Antibody mutations against an Aspergillaceae Kp4 domain protein

The target is a killer toxin Kp4 domain-containing protein from Aspergillaceae: MKSIAFLLLAVPLSLADNCRPNIQYCGYNLLKRGNYYAQINDALRDANQPTDETHVDQGLFWCTGGANGEITFISFCQSGCHDGGTGRSDWCN

The starting antibody Fv, with heavy (HC) and light (LC) chains each numbered sequentially: VH: EVQLQESGAELVRPGTSVKMSCKAAGYTFTKHWIGWVKQRPGHGLEWIGDILPSDGETNYNEKFKGKATLTADTSSSTAYMQLSSLTSEDSALYYCARSYIRNGKLRAYWGQGTLVTVSA VL: DIVMTQSPASLSASVGETVTITCRASENLHGLRTWYQQKQGKSPQLLVYNSGLHAEGVPSRFSGSGSGTQFSLKINSLQPEDFGSYYCQHLDGWDRTFGTGTKLEIK

Co-folded model of the target and the binder:
Amino acid sequence: MKSIAFLLLAVPLSLADNCRPNIQYCGYNLLKRGNYYAQINDALRDANQPTDETHVDQGLFWCTGGANGEITFISFCQSGCHDGGTGRSDWCN
Amino acid sequence: EVQLQESGAELVRPGTSVKMSCKAAGYTFTKHWIGWVKQRPGHGLEWIGDILPSDGETNYNEKFKGKATLTADTSSSTAYMQLSSLTSEDSALYYCARSYIRNGKLRAYWGQGTLVTVSA
Amino acid sequence: DIVMTQSPASLSASVGETVTITCRASENLHGLRTWYQQKQGKSPQLLVYNSGLHAEGVPSRFSGSGSGTQFSLKINSLQPEDFGSYYCQHLDGWDRTFGTGTKLEIK
Repeated sequence: MKSIAFLLLAVPLSLADNCRPNIQYCGYNLLKRGNYYAQINDALRDANQPTDETHVDQGLFWCTGGANGEITFISFCQSGCHDGGTGRSDWCN
Repeated sequence: EVQLQESGAELVRPGTSVKMSCKAAGYTFTKHWIGWVKQRPGHGLEWIGDILPSDGETNYNEKFKGKATLTADTSSSTAYMQLSSLTSEDSALYYCARSYIRNGKLRAYWGQGTLVTVSA
Repeated sequence: DIVMTQSPASLSASVGETVTITCRASENLHGLRTWYQQKQGKSPQLLVYNSGLHAEGVPSRFSGSGSGTQFSLKINSLQPEDFGSYYCQHLDGWDRTFGTGTKLEIK
């Protein structure tokens, strides 16, 4: 069983918001922004990546947007994922 | 297969408006942003704006605010662009286009272009 | 606004040569950096993005590189079908800027 998806019932305290289209996000910034835990895990699994906390937080994801704020995996940031600030893409160090 | 089919060429007079269409097939039209691009000879490619059909949200290049109006009809899976107050500077080839990443791969789909000729 | 300038603006080259087209931005770019090829009378077609990822069906002789304010498209061993126009583009939410374009002609 993939119990990480089950943990989404413990909704983050932040206001849910869709990602901005065509911006790259560190996983930790998606989690601050909205209810992205399940989507991050799905994107990591689809790319055959680990779904541990480090890969969730330090993964780099592309926001395609769409009606559901959809994301896809770009890469894992082995040296950490850099916060690019509001309205700008994040990137791998 | 994703297909974007644009409306036919337009020959129009200065000071009038023109509305062109981009009919989408092969994907869920309402869920994905679709954009418009202008190409004039010698001026390359210029992004005009994008629309999300599900709620009508738009993002415009500042240069085209007041010139271009983007709309969408979800029942016909068709995006529209209206150009107002036409001048000779608006004579161009206009593309609709869709770009997105899935599973780390960027995909780009373009219509065939709508030629607009503004002639006195 | 971000300004992206391509160099050279035009280029003559022979089949079998290697050429490099460069895109320079007015500020650091951290979004998606792409290259398009456009043949006369056709829509632009995506070639490469993010320094070396290929669109489907794009030959390995095309390669991208660079980061920050400058990124490049290299075409090794030019083929007859490679002649046409090339455009860079940056995609980052608010920025959909195209480069000024490069026309690649047969020598």

All structures and outcomes here are computed predictions, untested by experiment.

Variant 1 combines HC p.Glu57Gln in CDR-H2 with LC p.Gly31Tyr in CDR-L1. The parent sequence, meaning the best design so far, has no reliable placement on the target, so neither old residue has known partners. Is this variant a tighter or a looser binder?

Prediction: Looser. Removing a charge and adding an aromatic ring leaves the placement uncertain, and the parent stays.

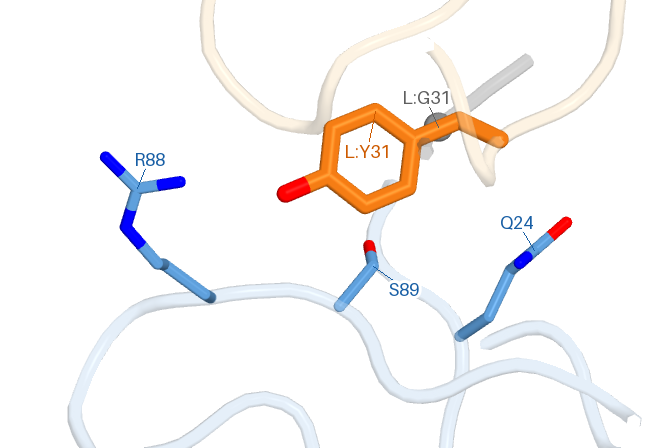
LC p.Gly31Tyr with target Gln24, Arg88 and Ser89; close-ups show old side chains in gray, new ones in orange and target residues in blue. Dashes in these pictures mark polar contacts in a single prediction; the discussion ignores those that don't recur across predictions.

Variant 2 carries HC p.Arg102His and p.Asn103Thr in CDR-H3, LC p.His30Thr in CDR-L1 and LC p.Asp92Asn in CDR-L3. The old residues have no assignable contacts. Is this bad news for binding?

Prediction: Yes, binding suffers. These polar replacements yield no dependable interface that could explain the decline, and are dropped.

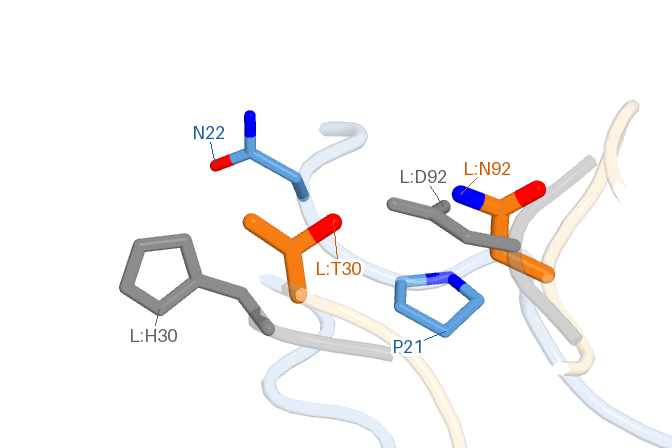
LC p.Asp92Asn and p.His30Thr with target Pro21 and Asn22, the old binder overlaid on the new pose.

Variant 3 pairs LC p.His30Leu with LC p.Trp94Glu in CDR-L3, replacing two rings whose partners are unknown. Would this make the binder better?

Prediction: Probably not; it looks worse. Aromatic surface is lost, but with docking unresolved its role is unclear. The parent stays.

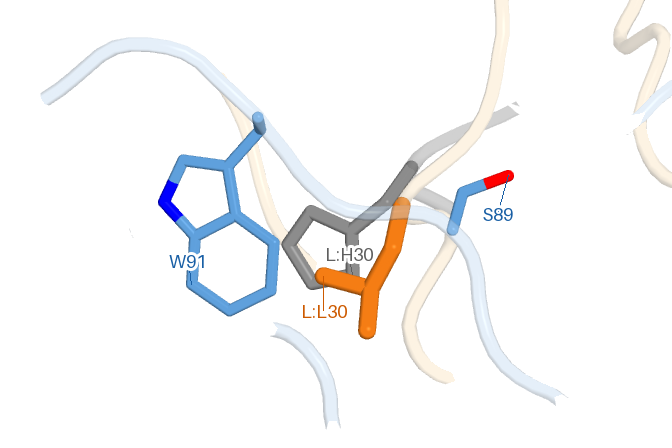
LC p.His30Leu with target Ser89 and Trp91.

Variant 4 has LC p.Glu27Asp in CDR-L1 and LC p.Gly93Trp in CDR-L3, neither at an established contact. Is it a stronger binder than the parent?

Prediction: No, weaker, and still without a trustworthy placement. Tryptophan may restrict a loop that glycine keeps flexible, though the shortened acid could also matter. Neither is kept.

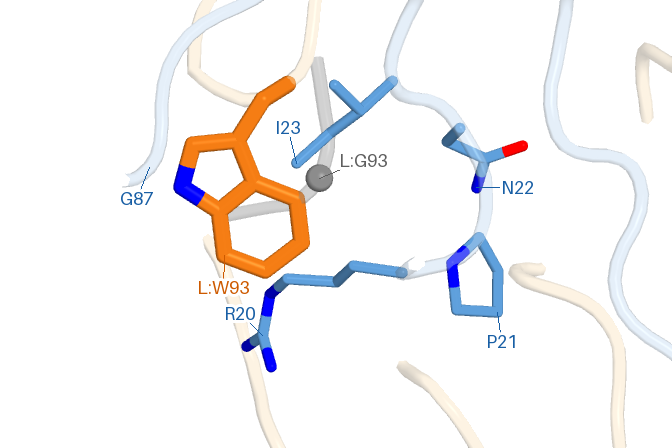
LC p.Gly93Trp with target Arg20, Pro21, Asn22, Ile23 and Gly87.

Variant 5 brings together HC p.Leu52Ile in CDR-H2, HC p.Asn103Ile, LC p.Leu32Phe in CDR-L1 and LC p.Asp92Gly. What the old residues touch is undetermined. Does it gain or lose affinity?

Prediction: It loses affinity. The more hydrophobic loops find no convincing site, and the parent stays.

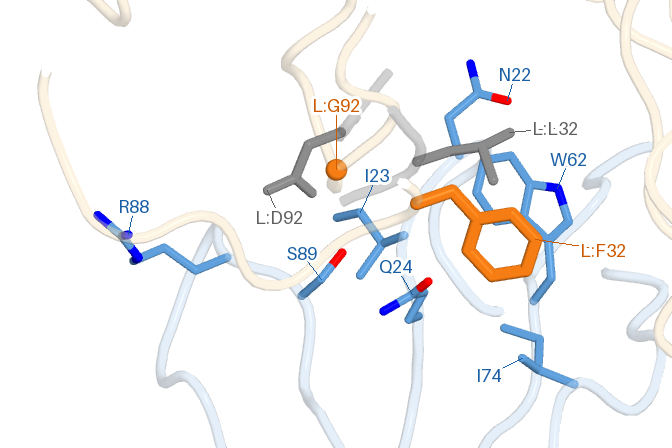
LC p.Asp92Gly and p.Leu32Phe with target Asn22, Gln24, Trp62, Ile74, Arg88 and Ser89.

Variant 6 enlarges two residues without known partners, through HC p.Leu52Phe and LC p.Gly31Asn. Is it a tighter or a looser binder than the parent?

Prediction: Looser. Docking remains too uncertain to supply a reason, and both mutations are discarded.

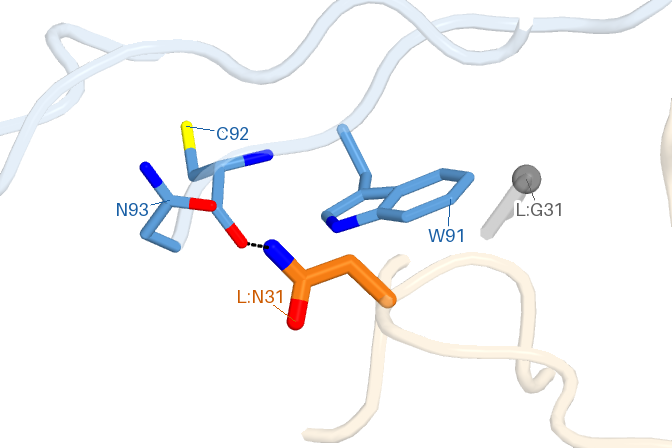
LC p.Gly31Asn with target Trp91, Cys92 and Asn93, the old binder overlaid on the new pose.

Variant 7 replaces two loop glycines, neither with a defined contact, through LC p.Gly31Arg and p.Gly93Ala. Is this bad news for binding?

Prediction: Yes, binding suffers, and the parent stays. No clear interface emerges. Every replacement of these glycines accompanies a decline, perhaps because the loops need their backbone freedom, but none is tested alone.

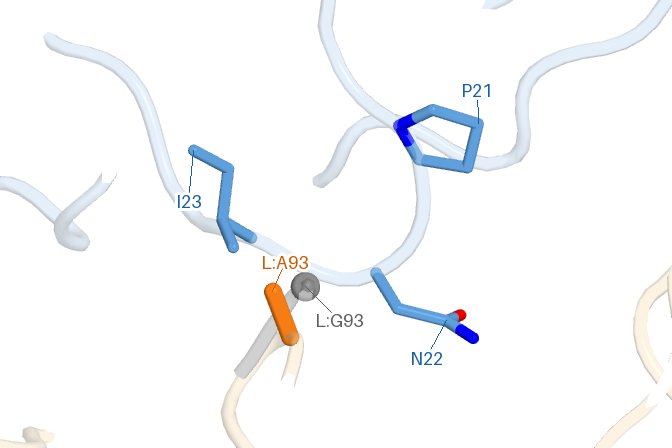
LC p.Gly93Ala with target Pro21, Asn22 and Ile23.

Variant 8 shrinks two CDR-H3 residues of unknown contact, through HC p.Tyr100His and p.Leu106Val. Would this make the binder better?

Prediction: Probably, yes, and by a large margin. The antibody now settles on the target, with HC Val106 against the ring of target Trp62 and HC His100 grazing target Glu70. A hydrophobic side chain suits that ring, but these modest contacts hardly explain so large a gain. This becomes the parent sequence.

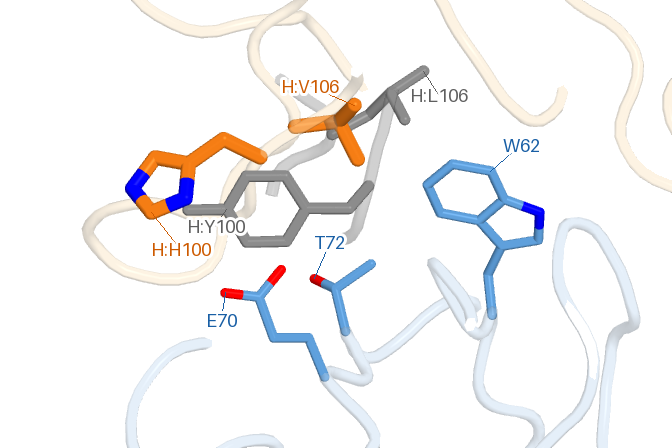
HC p.Tyr100His and p.Leu106Val with target Trp62, Glu70 and Thr72, the old binder overlaid on the new pose.

Variant 9 combines HC p.Ser54Asp in CDR-H2 with LC p.His30Phe. HC Ser54 has no lasting contact, while LC His30 rests on target Trp91 and has a backbone-mediated hydrogen bond with target Gln24. Is it a stronger binder than the parent?

Prediction: No, much weaker. LC Phe30 keeps the Trp91 contact without the hydrogen bond, and HC Asp54 only brushes target Ala67. HC Lys31 loses its backbone bond to Ala67, and HC Ile101 trades target Glu70 for Trp62. New contacts from HC Asn103 to target Asp46 and Thr72 apparently cannot compensate. The parent stays.

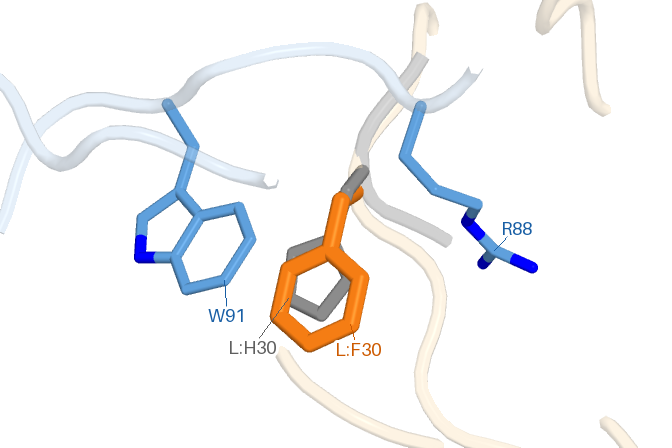
LC p.His30Phe with target Arg88 and Trp91.

Variant 10 has HC p.Lys31His in CDR-H1 and LC p.Leu53Val in CDR-L2. HC Lys31 lies against target Ala67, their backbones hydrogen-bonded, and LC Leu53 leans on target Ile74. Does it gain or lose affinity?

Prediction: It loses affinity. HC His31 merely skims target Gly66, HC Trp33 leaves target Gly65, and LC Val53 seems too short to reach Ile74. Both chains lose some hold, so either mutation could be responsible. Neither is kept.

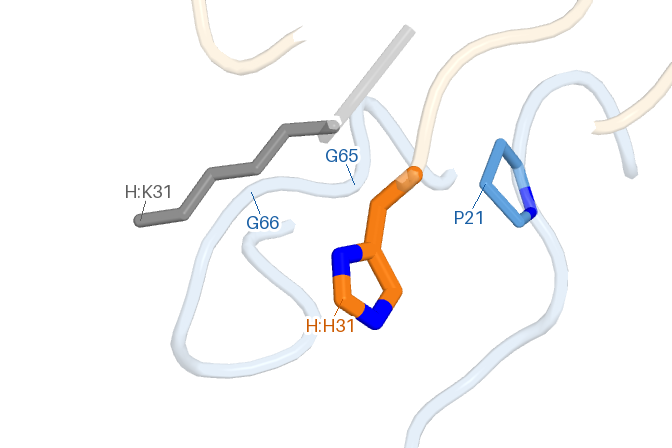
HC p.Lys31His with target Pro21, Gly65 and Gly66, the old binder overlaid on the new pose.

Variant 11 carries HC p.Asp50Met, p.Leu52Trp and p.Ser54Leu in CDR-H2, plus LC p.Tyr49Arg in the framework. HC Asp50 and Leu52 lightly touch target Asn22 and Gly66 respectively, HC Ser54 is free, and LC Tyr49 covers target Ile74. Is it a tighter or a looser binder?

Prediction: Much looser. HC Met50 and Leu54 add nothing, while HC Trp52 presses on target Thr64 and Gly66. The antibody shifts, gaining a salt bridge from HC Arg102 to target Asp46 but losing Ala67. LC Arg49 leaves Ile74, plausibly because its charge suits a hydrophobic partner poorly. The parent stays.

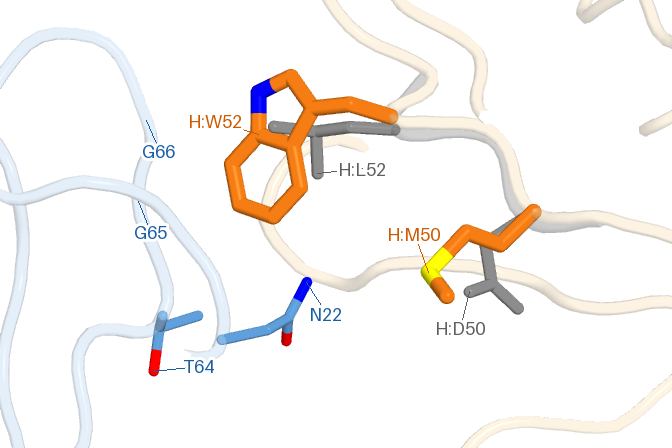
HC p.Leu52Trp and p.Asp50Met with target Asn22, Thr64, Gly65 and Gly66, the old binder overlaid on the new pose.

Variant 12 pairs HC p.Arg102Lys with LC p.Asn50His in CDR-L2. HC Arg102 has no persistent partner, and LC Asn50 sits against target Ile74. Is this bad news for binding?

Prediction: No, good news: binding improves. HC Lys102 stays free, and LC His50 keeps the Ile74 contact. Its ring may cover isoleucine better than a small amide does, although the contacts alone do not explain the gain. Both mutations enter the parent sequence.

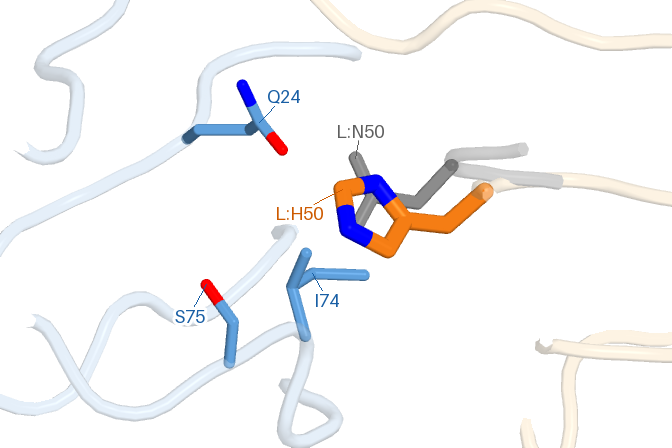
LC p.Asn50His with target Gln24, Ile74 and Ser75.

Variant 13 combines HC p.Leu52Tyr with LC p.Ser51Gly in CDR-L2. Neither old residue steadily touches the target in this parent. Would this make the binder better?

Prediction: Probably not; it looks far worse. LC Gly51 makes no contact. HC Tyr52 meets target Gly66 and hydrogen-bonds to its backbone, but the antibody moves, and HC Ile101 loses target Glu70 and Ile71. As with tryptophan, a large ring here may displace more valuable contacts. The parent stays.

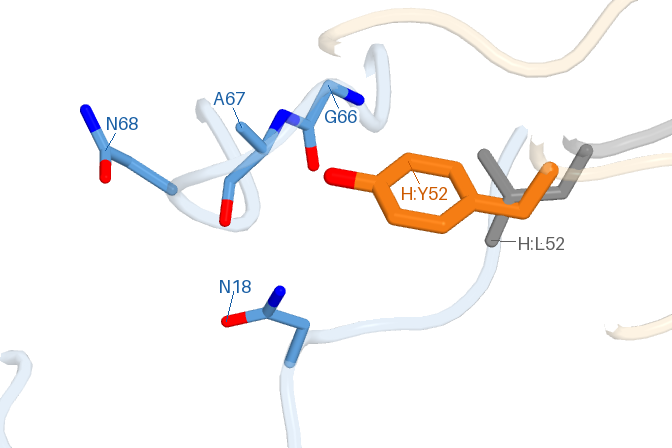
HC p.Leu52Tyr with target Asn18, Gly66, Ala67 and Asn68.

Variant 14 has HC p.Ser54Gly and, in CDR-H3, HC p.Ser99Leu. HC Ser54 is free, whereas HC Ser99 nestles against target Trp62. Is it a stronger binder than the parent?

Prediction: No, weaker. Neither new residue holds the target. The antibody repositions, with HC Asn103 reaching target Asp46 and Ala47 while HC Lys31 lets go of Ala67. Leucine may be too bulky for serine's space, though glycine could also unsettle CDR-H2. Both are dropped.

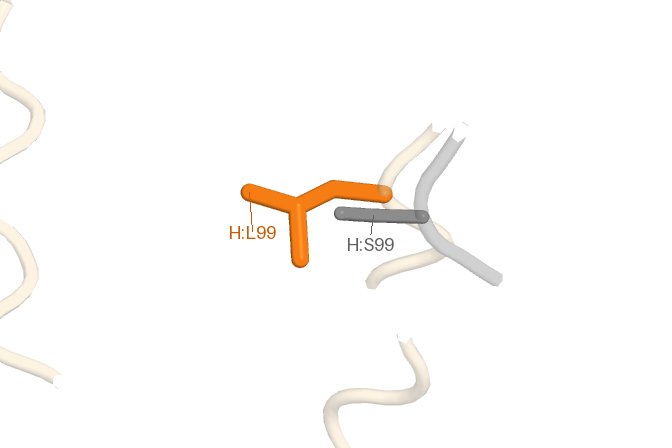
HC p.Ser99Leu, the old binder overlaid on the new pose, with no target residue near enough to draw.

Variant 15 combines HC p.His32Asn in CDR-H1, the reversions HC p.His100Tyr and p.Val106Leu, and LC p.Leu53Asn. HC His32 grazes target Gly66 and Glu70, HC His100 hydrogen-bonds to Glu70, HC Val106 meets target Trp62, and LC Leu53 meets target Ile74. Does it gain or lose affinity?

Prediction: It gains affinity and becomes the parent sequence. HC Asn32 is free, HC Tyr100 brushes target Thr64 and Glu70, and HC Leu106 retains Trp62. LC Asn53 hydrogen-bonds to the Ile74 backbone, which its amide suits. LC Leu32 leaves Ile74, but LC Leu91 gains Trp62 and the LC Gly93 backbone bonds to target Asn22. Better light-chain seating may explain the gain. The mutations of variant 8 evidently are dispensable in this background.

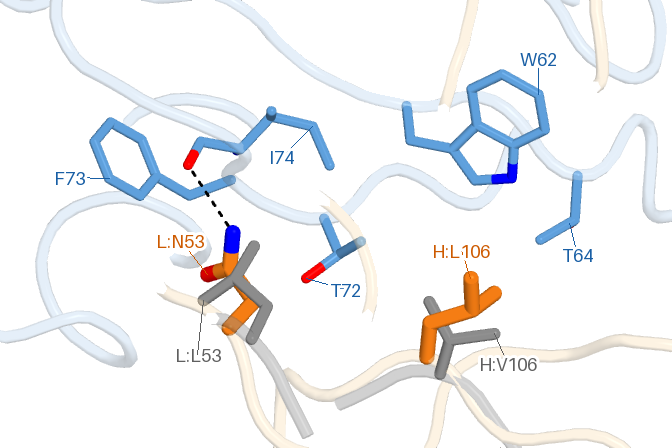
HC p.Val106Leu and LC p.Leu53Asn with target Trp62, Thr64, Thr72, Phe73 and Ile74.

Variant 16 pairs HC p.Asn32Asp with the reversion LC p.His50Asn. HC Asn32 has no stable partner, and LC His50 rests on target Ile74. Is it a tighter or a looser binder?

Prediction: Much looser, so the parent stays. LC Asn50 misses Ile74, and HC Asp32 just reaches target Thr64. The antibody shifts, HC Lys31 losing target Ala67 and HC Ile101 exchanging Thr64 and Glu70 for Trp62 and Thr72 contacts. This fits a preference for LC His50, but the added negative charge may also contribute.

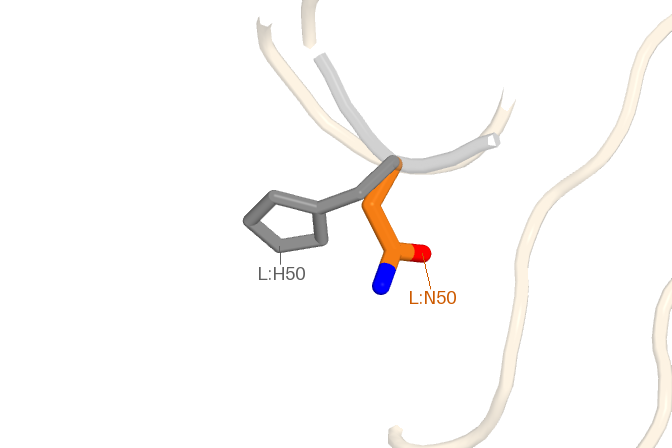
LC p.His50Asn, the old binder overlaid on the new pose, with no target residue near enough to draw.

The best design is variant 15, predicted to bind far better than the start, with a confidently modelled interface. Its net mutations are HC p.His32Asn and p.Arg102Lys, and LC p.Asn50His and p.Leu53Asn.

Its sequence is: VH: EVQLQESGAELVRPGTSVKMSCKAAGYTFTKNWIGWVKQRPGHGLEWIGDILPSDGETNYNEKFKGKATLTADTSSSTAYMQLSSLTSEDSALYYCARSYIKNGKLRAYWGQGTLVTVSA VL: DIVMTQSPASLSASVGETVTITCRASENLHGLRTWYQQKQGKSPQLLVYHSGNHAEGVPSRFSGSGSGTQFSLKINSLQPEDFGSYYCQHLDGWDRTFGTGTKLEIK

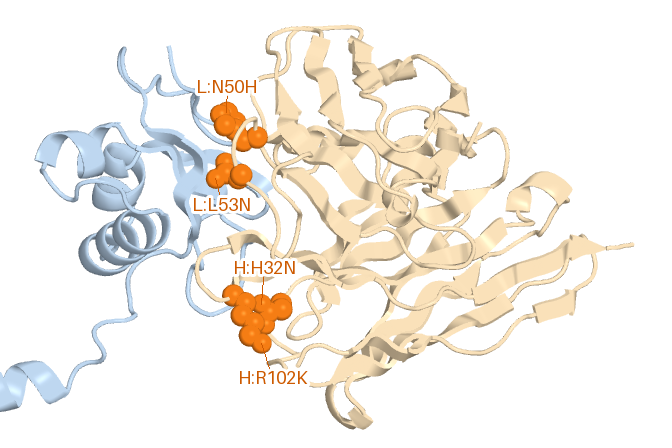
The whole final complex, with the target pale blue, the binder pale orange and side chains differing from the start as orange spheres.

The predictions favor hydrophobic cover for the target's strands: HC Leu106, LC Leu32 and LC Leu91 around Trp62, and HC Ile101 across Thr64 and Glu70 through Thr72. Target Ile74 suits rings at LC 49 and 50, with an amide at LC 53 for its backbone. Target Pro21 takes the tryptophans at HC 33 and LC 94, and target Trp91 takes LC His30.

The favored polar anchors are the acidic LC Asp92, for target Arg88 and Ser89, and backbone-mediated hydrogen bonds from HC Lys31 to target Ala67, HC Gly104 to Thr72, LC His30 to Gln24 and LC Gly93 to Asn22.

Although no mutation is tested alone, the predictions argue against large rings at HC 52, bulk at HC 99, arginine at LC 49, valine at LC 53, and replacing LC His30 or the glycines at LC 31 and 93. Above all, they disfavor new contacts that come at the cost of the hold on target Ala67, Glu70 and Ile74.